Designing a minibinder against MSS4

The site considered here on the guanine nucleotide exchange factor MSS4 of Homalodisca liturata consists mostly of loops, where aromatic and aliphatic side chains lie among charges and exposed backbone. A binder must cover the nonpolar groups while giving the polar ones partners in place of water. All structures and binding outcomes below are computed, not measured.

The target sequence is: MSGNNDLNSTVDVQSLIEEGKNKQTVFCIQCPSKILCKGVGHYKEIEFSLPNAGPKKIGSEGGVDKEVLKDYWQVDNIYDFENIGYSNTVDGHKYLICADCEVGPLGWQNLETKASYLAVARVKYGD

The starting binder, of 64 residues, is: QEIKEFKKFFKEFLEEQIKKLGPYFGHKKNMFRHFFNNVVDDSEIYEVYYNFLKFVIKIIKKLQ

Computed backbone of the complex, before any changes:
Amino acid sequence: MSGNNDLNSTVDVQSLIEEGKNKQTVFCIQCPSKILCKGVGHYKEIEFSLPNAGPKKIGSEGGVDKEVLKDYWQVDNIYDFENIGYSNTVDGHKYLICADCEVGPLGWQNLETKASYLAVARVKYGD
Amino acid sequence: QEIKEFKKFFKEFLEEQIKKLGPYFGHKKNMFRHFFNNVVDDSEIYEVYYNFLKFVIKIIKKLQ
């Protein structure tokens, strides 16, 4: 029943995945808006640097206001989102935001492939 | 010129359909408005229109 904590460091992400897809409905981190229905996003491990959504982290090394995240829900057709918006183009991608409250970045979109990547850590989950 | 007239038509059509079918749009009404308002390339407006129309037709078919 008990597991090794070091070997289970990814358990929280795995608890959100069912058959490679988001197990739960995905909501905006800030408002009640639904972003993805269950089973719409495909889990993808890819490193991408996103600007921080909140205030500057106290005690961090100066100059960099970004965070590298590796866990995303991939959505190949942006119209499969229940709610999403995007920012202006930056170096071959757009940042994703909530279309209702504009909080973000929640993720990024590759403009060459048109695939969208919603950060697992920047959204809420519910049933 | 023709793009400008199409955007005017599409804006009116978009708001008319959202008004008529309001409850069935859910959260997607703000998403479609966002996409309409944030079209970067004029050719993108036709893709937004096509997907909006597909969604409207999907709603209408469910109501039949």

Its second helix supplies most of the interface, with M31, F32 and F35 gathered around target Y79 and K28 forming a salt bridge to target E82. Residues belong to the binder unless labelled as the target's.

The first mutant combines K20I, F32Y and H34S. K20, in helix 1, has no stable contact, F32 rests on target Y79, and H34 meets target G85 and the target Y86 backbone. As a result of these mutations, predicted affinity roughly holds, and the starting design stays. Y32 and S34 reproduce the old contacts, suggesting that a small hydroxyl suffices for the backbone hydrogen bond at position 34.

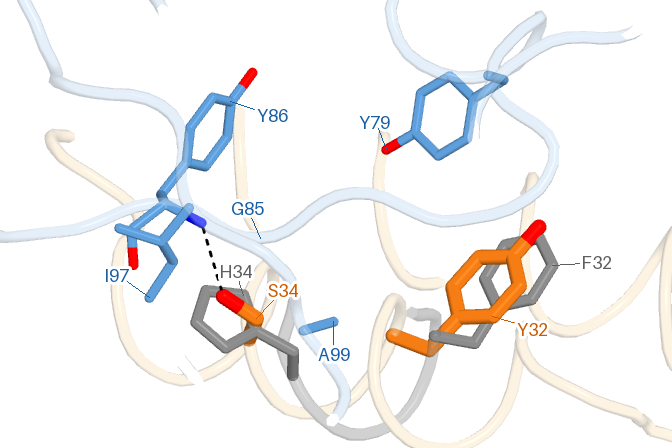
H34S and F32Y near target Y79, G85 and Y86, with old side chains gray, new ones orange and target residues blue. These views use one predicted model apiece and draw its polar contacts as dashes; a bond that most other predictions lack is treated as absent in the text.

The next mutant joins F32Y and H34S to N38H, replacing a helix 2 asparagine that only grazes target Y86. Of the starting design and this mutant, the better predicted binder is the mutant, which is carried forward. H38 lies against target Y86 and S87 and hydrogen-bonds through its backbone to target K94, which also gains a salt bridge from E44. Comparison with the first mutant points to N38H, whose ring probably covers more of the loop.

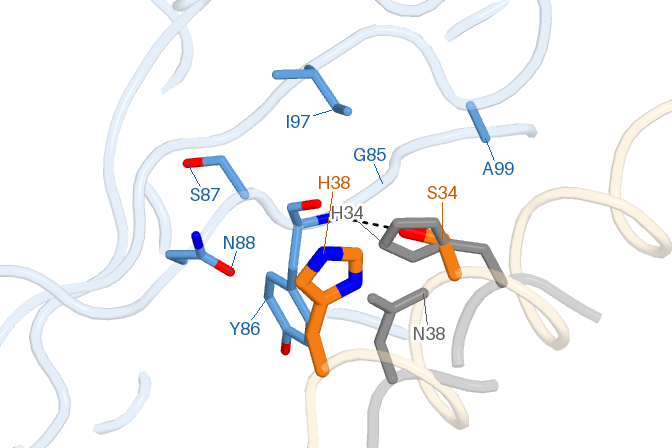
H34S and N38H beside target G85, Y86, S87 and N88.

H27V, F35L and V40T alter residues that touch, respectively, target S33, N83 and D100; target I78, Y79, I84 and Y86; and target T89. Relative to the best design so far, they are predicted to disfavor complex formation and are dropped. V27 retains only target N83, L35 loses target I78 and I84, and T40 shifts to target K94. Leucine may be too small for this hydrophobic patch, although its effect is not isolated.

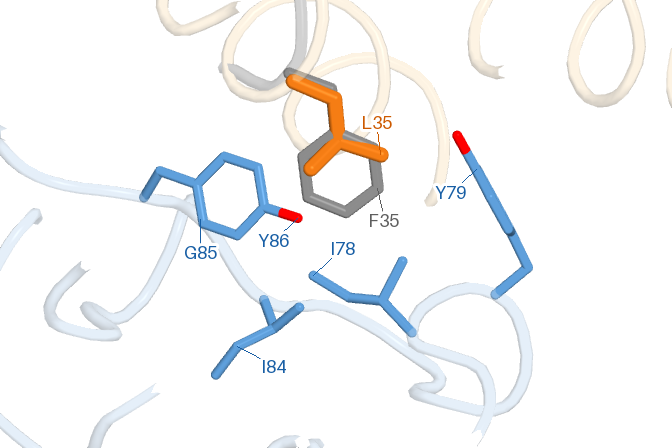
F35L among target I78, Y79, I84 and Y86.

In helix 3, E44Y, V48F and N51I replace the glutamate paired with target K94, a valine skimming target Y79 and an asparagine resting on that ring. Once they are introduced, the modelled interaction weakens greatly, and none is kept. F48 and I51 both contact target Y79, but Y32 loses it and Y44 finds no stable partner. Added hydrophobic bulk apparently cannot repay the lost salt bridge and aromatic contact.

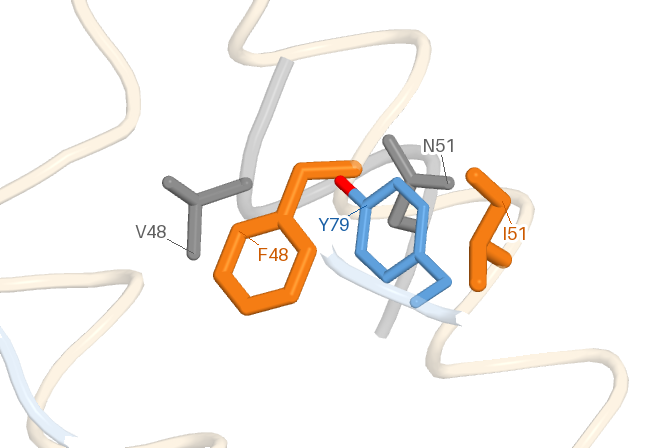
N51I and V48F beside target Y79.

F6L, H27N and V40D change a helix 1 residue outside the interface, the histidine bonded to target D100, and a loop valine touching target T89. As a result, predicted affinity increases, and all three are adopted. N27 touches only target N83, but D40 hydrogen-bonds to target N88 and T89 and forms a salt bridge with target K94, while H38 also engages target N88. A carboxylate plausibly suits this polar loop better than valine, though the credit cannot be divided.

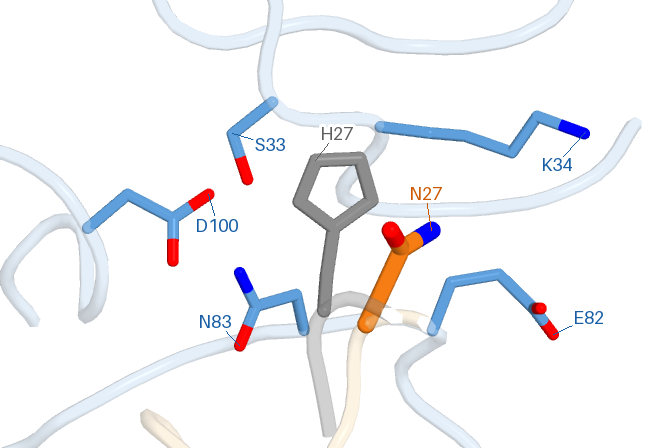
H27N near target S33, N83 and D100.

E44Q and E47D modify the helix 3 salt bridge to target K94 and a glutamate in marginal contact with target Y79 and K114. Between this mutant and the best design so far, the mutant is expected to bind better, and it takes over. Q44 hydrogen-bonds to target T89 and K94, and D47 to target Y79. With D40 already pairing with the lysine, a neutral amide may avoid crowding negative charges, while the shorter aspartate may align better with the tyrosine.

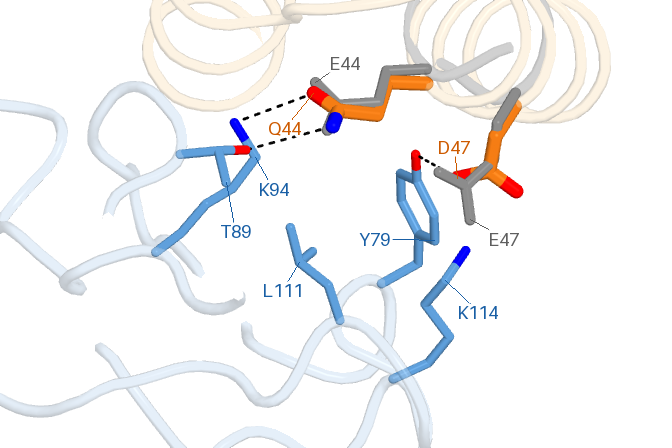
E44Q and E47D with target Y79, T89, K94 and K114.

G26E, in a loop, and S43E and I60R, in helix 3, place charges at positions without lasting target contacts. They seem to leave modelled complex formation essentially unaffected and are not retained. K28 gains a contact with target E82, but the new side chains stay off the target, which probably explains the indifference.

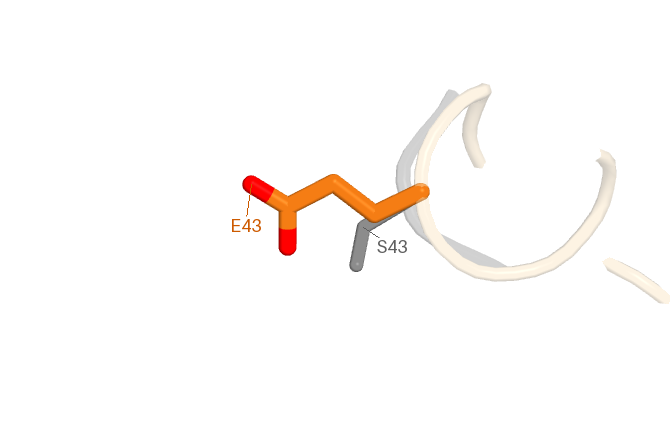
S43E, with no target residue near enough to draw.

M31K, F35W and H38N all fall in helix 2, where M31 touches target N83 and I84, F35 covers the hydrophobic patch, and H38 follows target Y86 through N88. With these mutations, the predicted interaction weakens sharply, and they are discarded. No reliable binding arrangement emerges, so contacts cannot explain the loss. A charge beside target I84 and an oversized ring are possible causes.

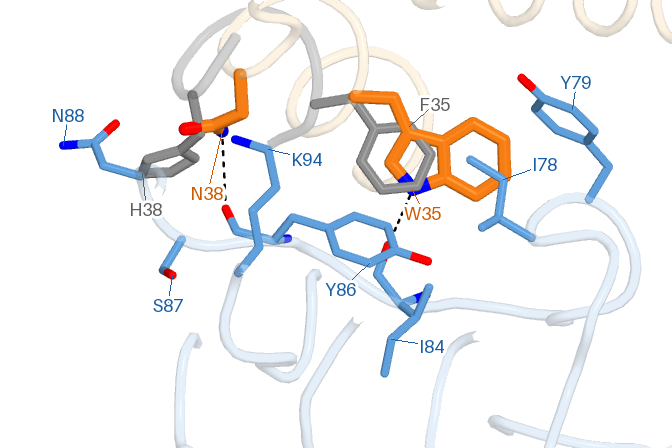
F35W and H38N near target I78, Y79, Y86 and N88.

M31N, S34W and H38G again vary the residues against target I84 and S87, along with the serine bonded to the target Y86 backbone. Computed affinity decreases steeply as a result, and the mutant is set aside. Its placement on the target is uncertain, but tryptophan may crowd the loop, and glycine both removes a ring and tends to destabilize helices.

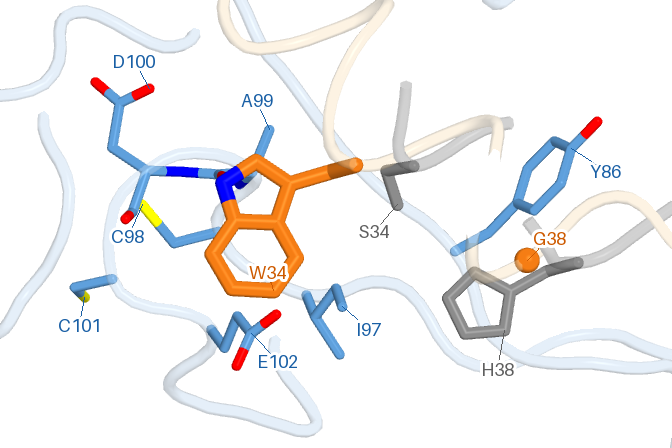
H38G and S34W overlaid on the earlier design's pose, near target Y86, I97, A99 and D100.

N30H, Y32R and N51K replace an asparagine contacting target A99 and D100 and two residues resting on target Y79. Of the two designs, the best so far remains much the better predicted binder. The mutant has no dependable pose to interpret, though two positive charges around one tyrosine might repel each other and be costly to desolvate.

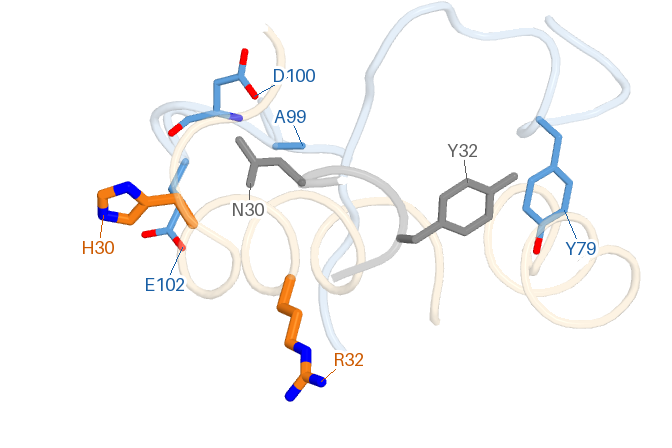
Y32R and N30H overlaid on the earlier design's pose, near target Y79, A99 and D100.

N27H, S34H and H38N restore starting residues at positions now touching target N83 and target Y86 through N88. Relative to the best design so far, they strongly disfavor predicted complex formation and are rejected. H27 reaches target S33 and K34, and H34 keeps the backbone bond, but N38 scarcely meets target Y86, and D40 loses target N88. This suggests that H38 helps organize the neighboring polar contacts.

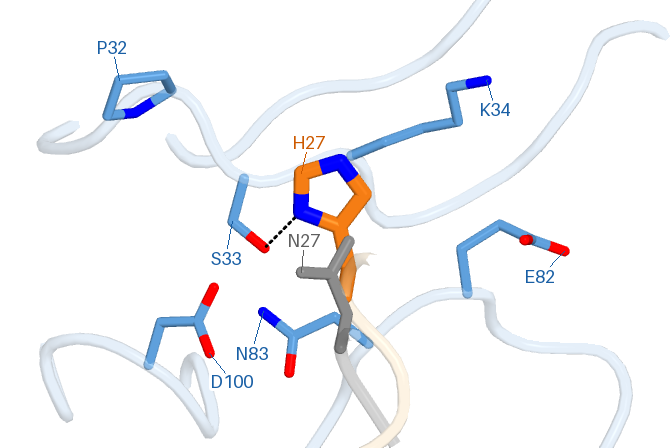
N27H near target S33, K34 and N83.

F10Y and I45L are conservative changes in helices 1 and 3, at positions that do not engage the target. Once they are introduced, the modelled interaction persists almost unaltered, and neither is adopted. The new residues also remain off the interface and presumably preserve the fold.

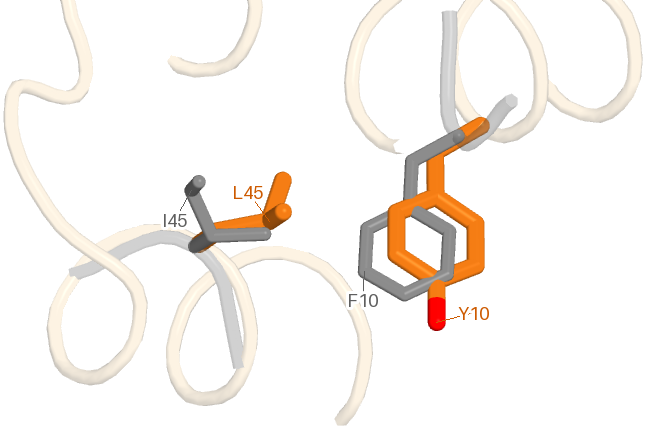
F10Y and I45L, with no target residue near enough to draw.

H38S, D40N and D47G change two residues holding the loop around target N88 and the aspartate bonded to target Y79. As a result, expected affinity falls greatly, and the mutations are dropped. The complex is too uncertain to show why, but losing a ring, a salt bridge and a hydrogen-bonding side chain together would plausibly be costly.

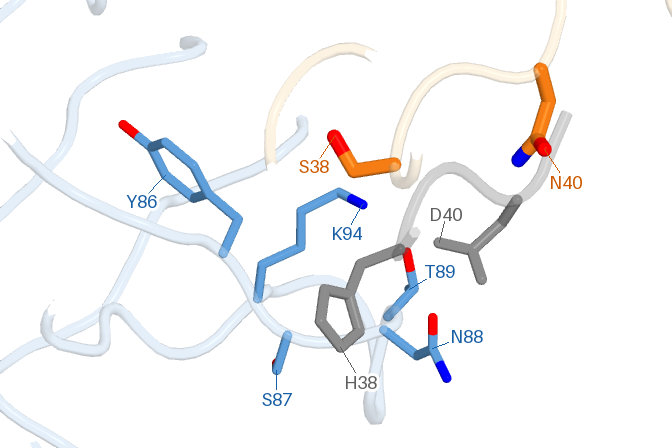
H38S and D40N beside target Y86, N88, T89 and K94.

M31K, F35Y and H38N revisit the helix 2 residues covering target I84, Y86 and their neighbors. Of this mutant and the best design so far, the latter is predicted to bind far better and stays. K31 and Y35 hydrogen-bond to the backbone of target F81 and I78, respectively, but K31 leaves target I84, N38 lacks the histidine's packing, and D40 loses target N88. The new polar bonds apparently do not compensate for lost packing.

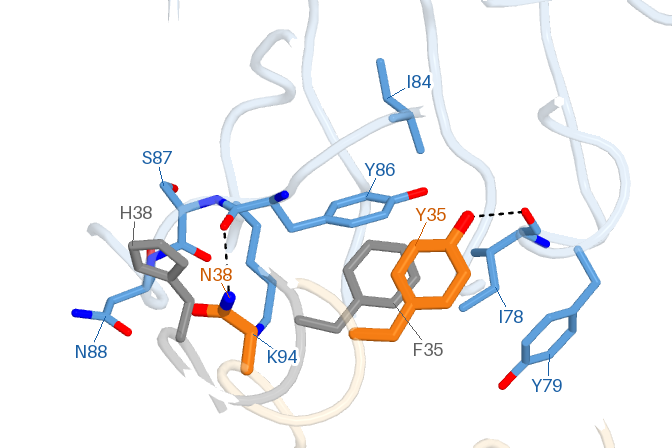
F35Y and H38N among target I78, Y79, Y86 and N88.

N27W, M31W and F35S enlarge two residues touching target N83 and shrink the one on the hydrophobic patch. The prediction is that they heavily disfavor complex formation, so they are not kept. No trustworthy contacts can be assigned, although serine would probably leave the patch uncovered and the tryptophans may not fit.

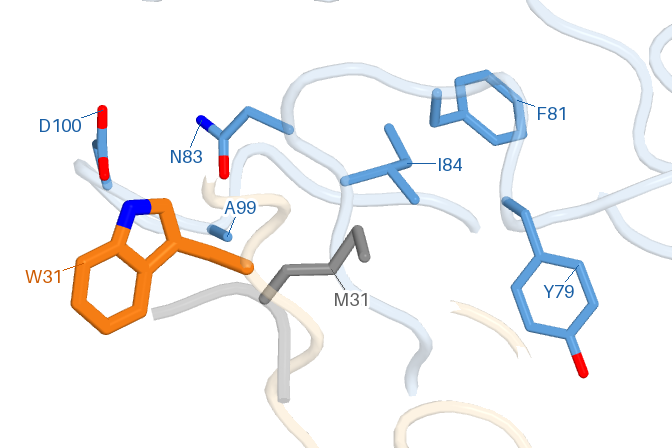
M31W near target Y79, F81, N83 and I84.

F35L, V39N and Q44R replace that same phenylalanine, a loop valine brushing target Y86, N88 and K94, and the glutamine bonded to target T89 and K94. Once they are introduced, the computed interaction weakens severely, and the mutant is discarded. Its binding geometry is unresolved, so poorer filling by leucine and repulsion between R44 and target K94 remain conjectures.

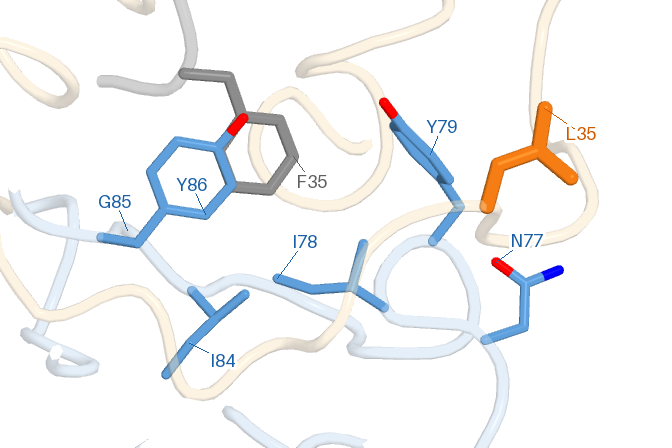
F35L overlaid on the earlier design's pose, near target I78, Y79, I84 and Y86.

The best design overall carries F6L, H27N, F32Y, H34S, N38H, V40D, E44Q and E47D, and is predicted to bind far better than the start, with a confidently modelled interface.

Its sequence is: QEIKELKKFFKEFLEEQIKKLGPYFGNKKNMYRSFFNHVDDDSQIYDVYYNFLKFVIKIIKKLQ

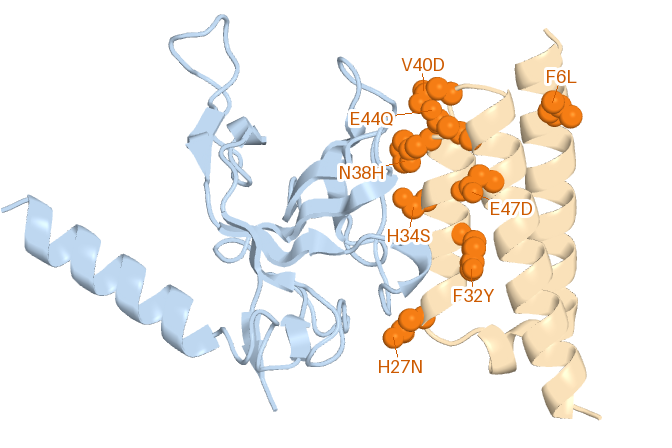
The final complex, with the target pale blue, the binder pale orange and side chains that differ from the start as orange spheres.

The predictions favor a nonpolar center bordered by polar partners, although no mutation is tested alone. Phenylalanine at position 35 covers target I78, Y79 and I84 through Y86, supported by methionine at 31 and an aromatic ring at 32. Histidine at 38, a carboxylate at 40 and an amide at 44 together engage target Y86 through T89 and target K94. Short polar residues complete the rim, with N30 at target D100, S34 at the target Y86 backbone, and D47 and N51 at target Y79.

Changes confined to positions off the interface make little predicted difference, whereas every mutant replacing M31, F35 or H38 is expected to bind worse. The predictions therefore favor keeping those three and, more tentatively, avoiding tryptophan along helix 2, extra hydrophobic bulk around target Y79, and positive charges beside the hydrophobic patch or target K94.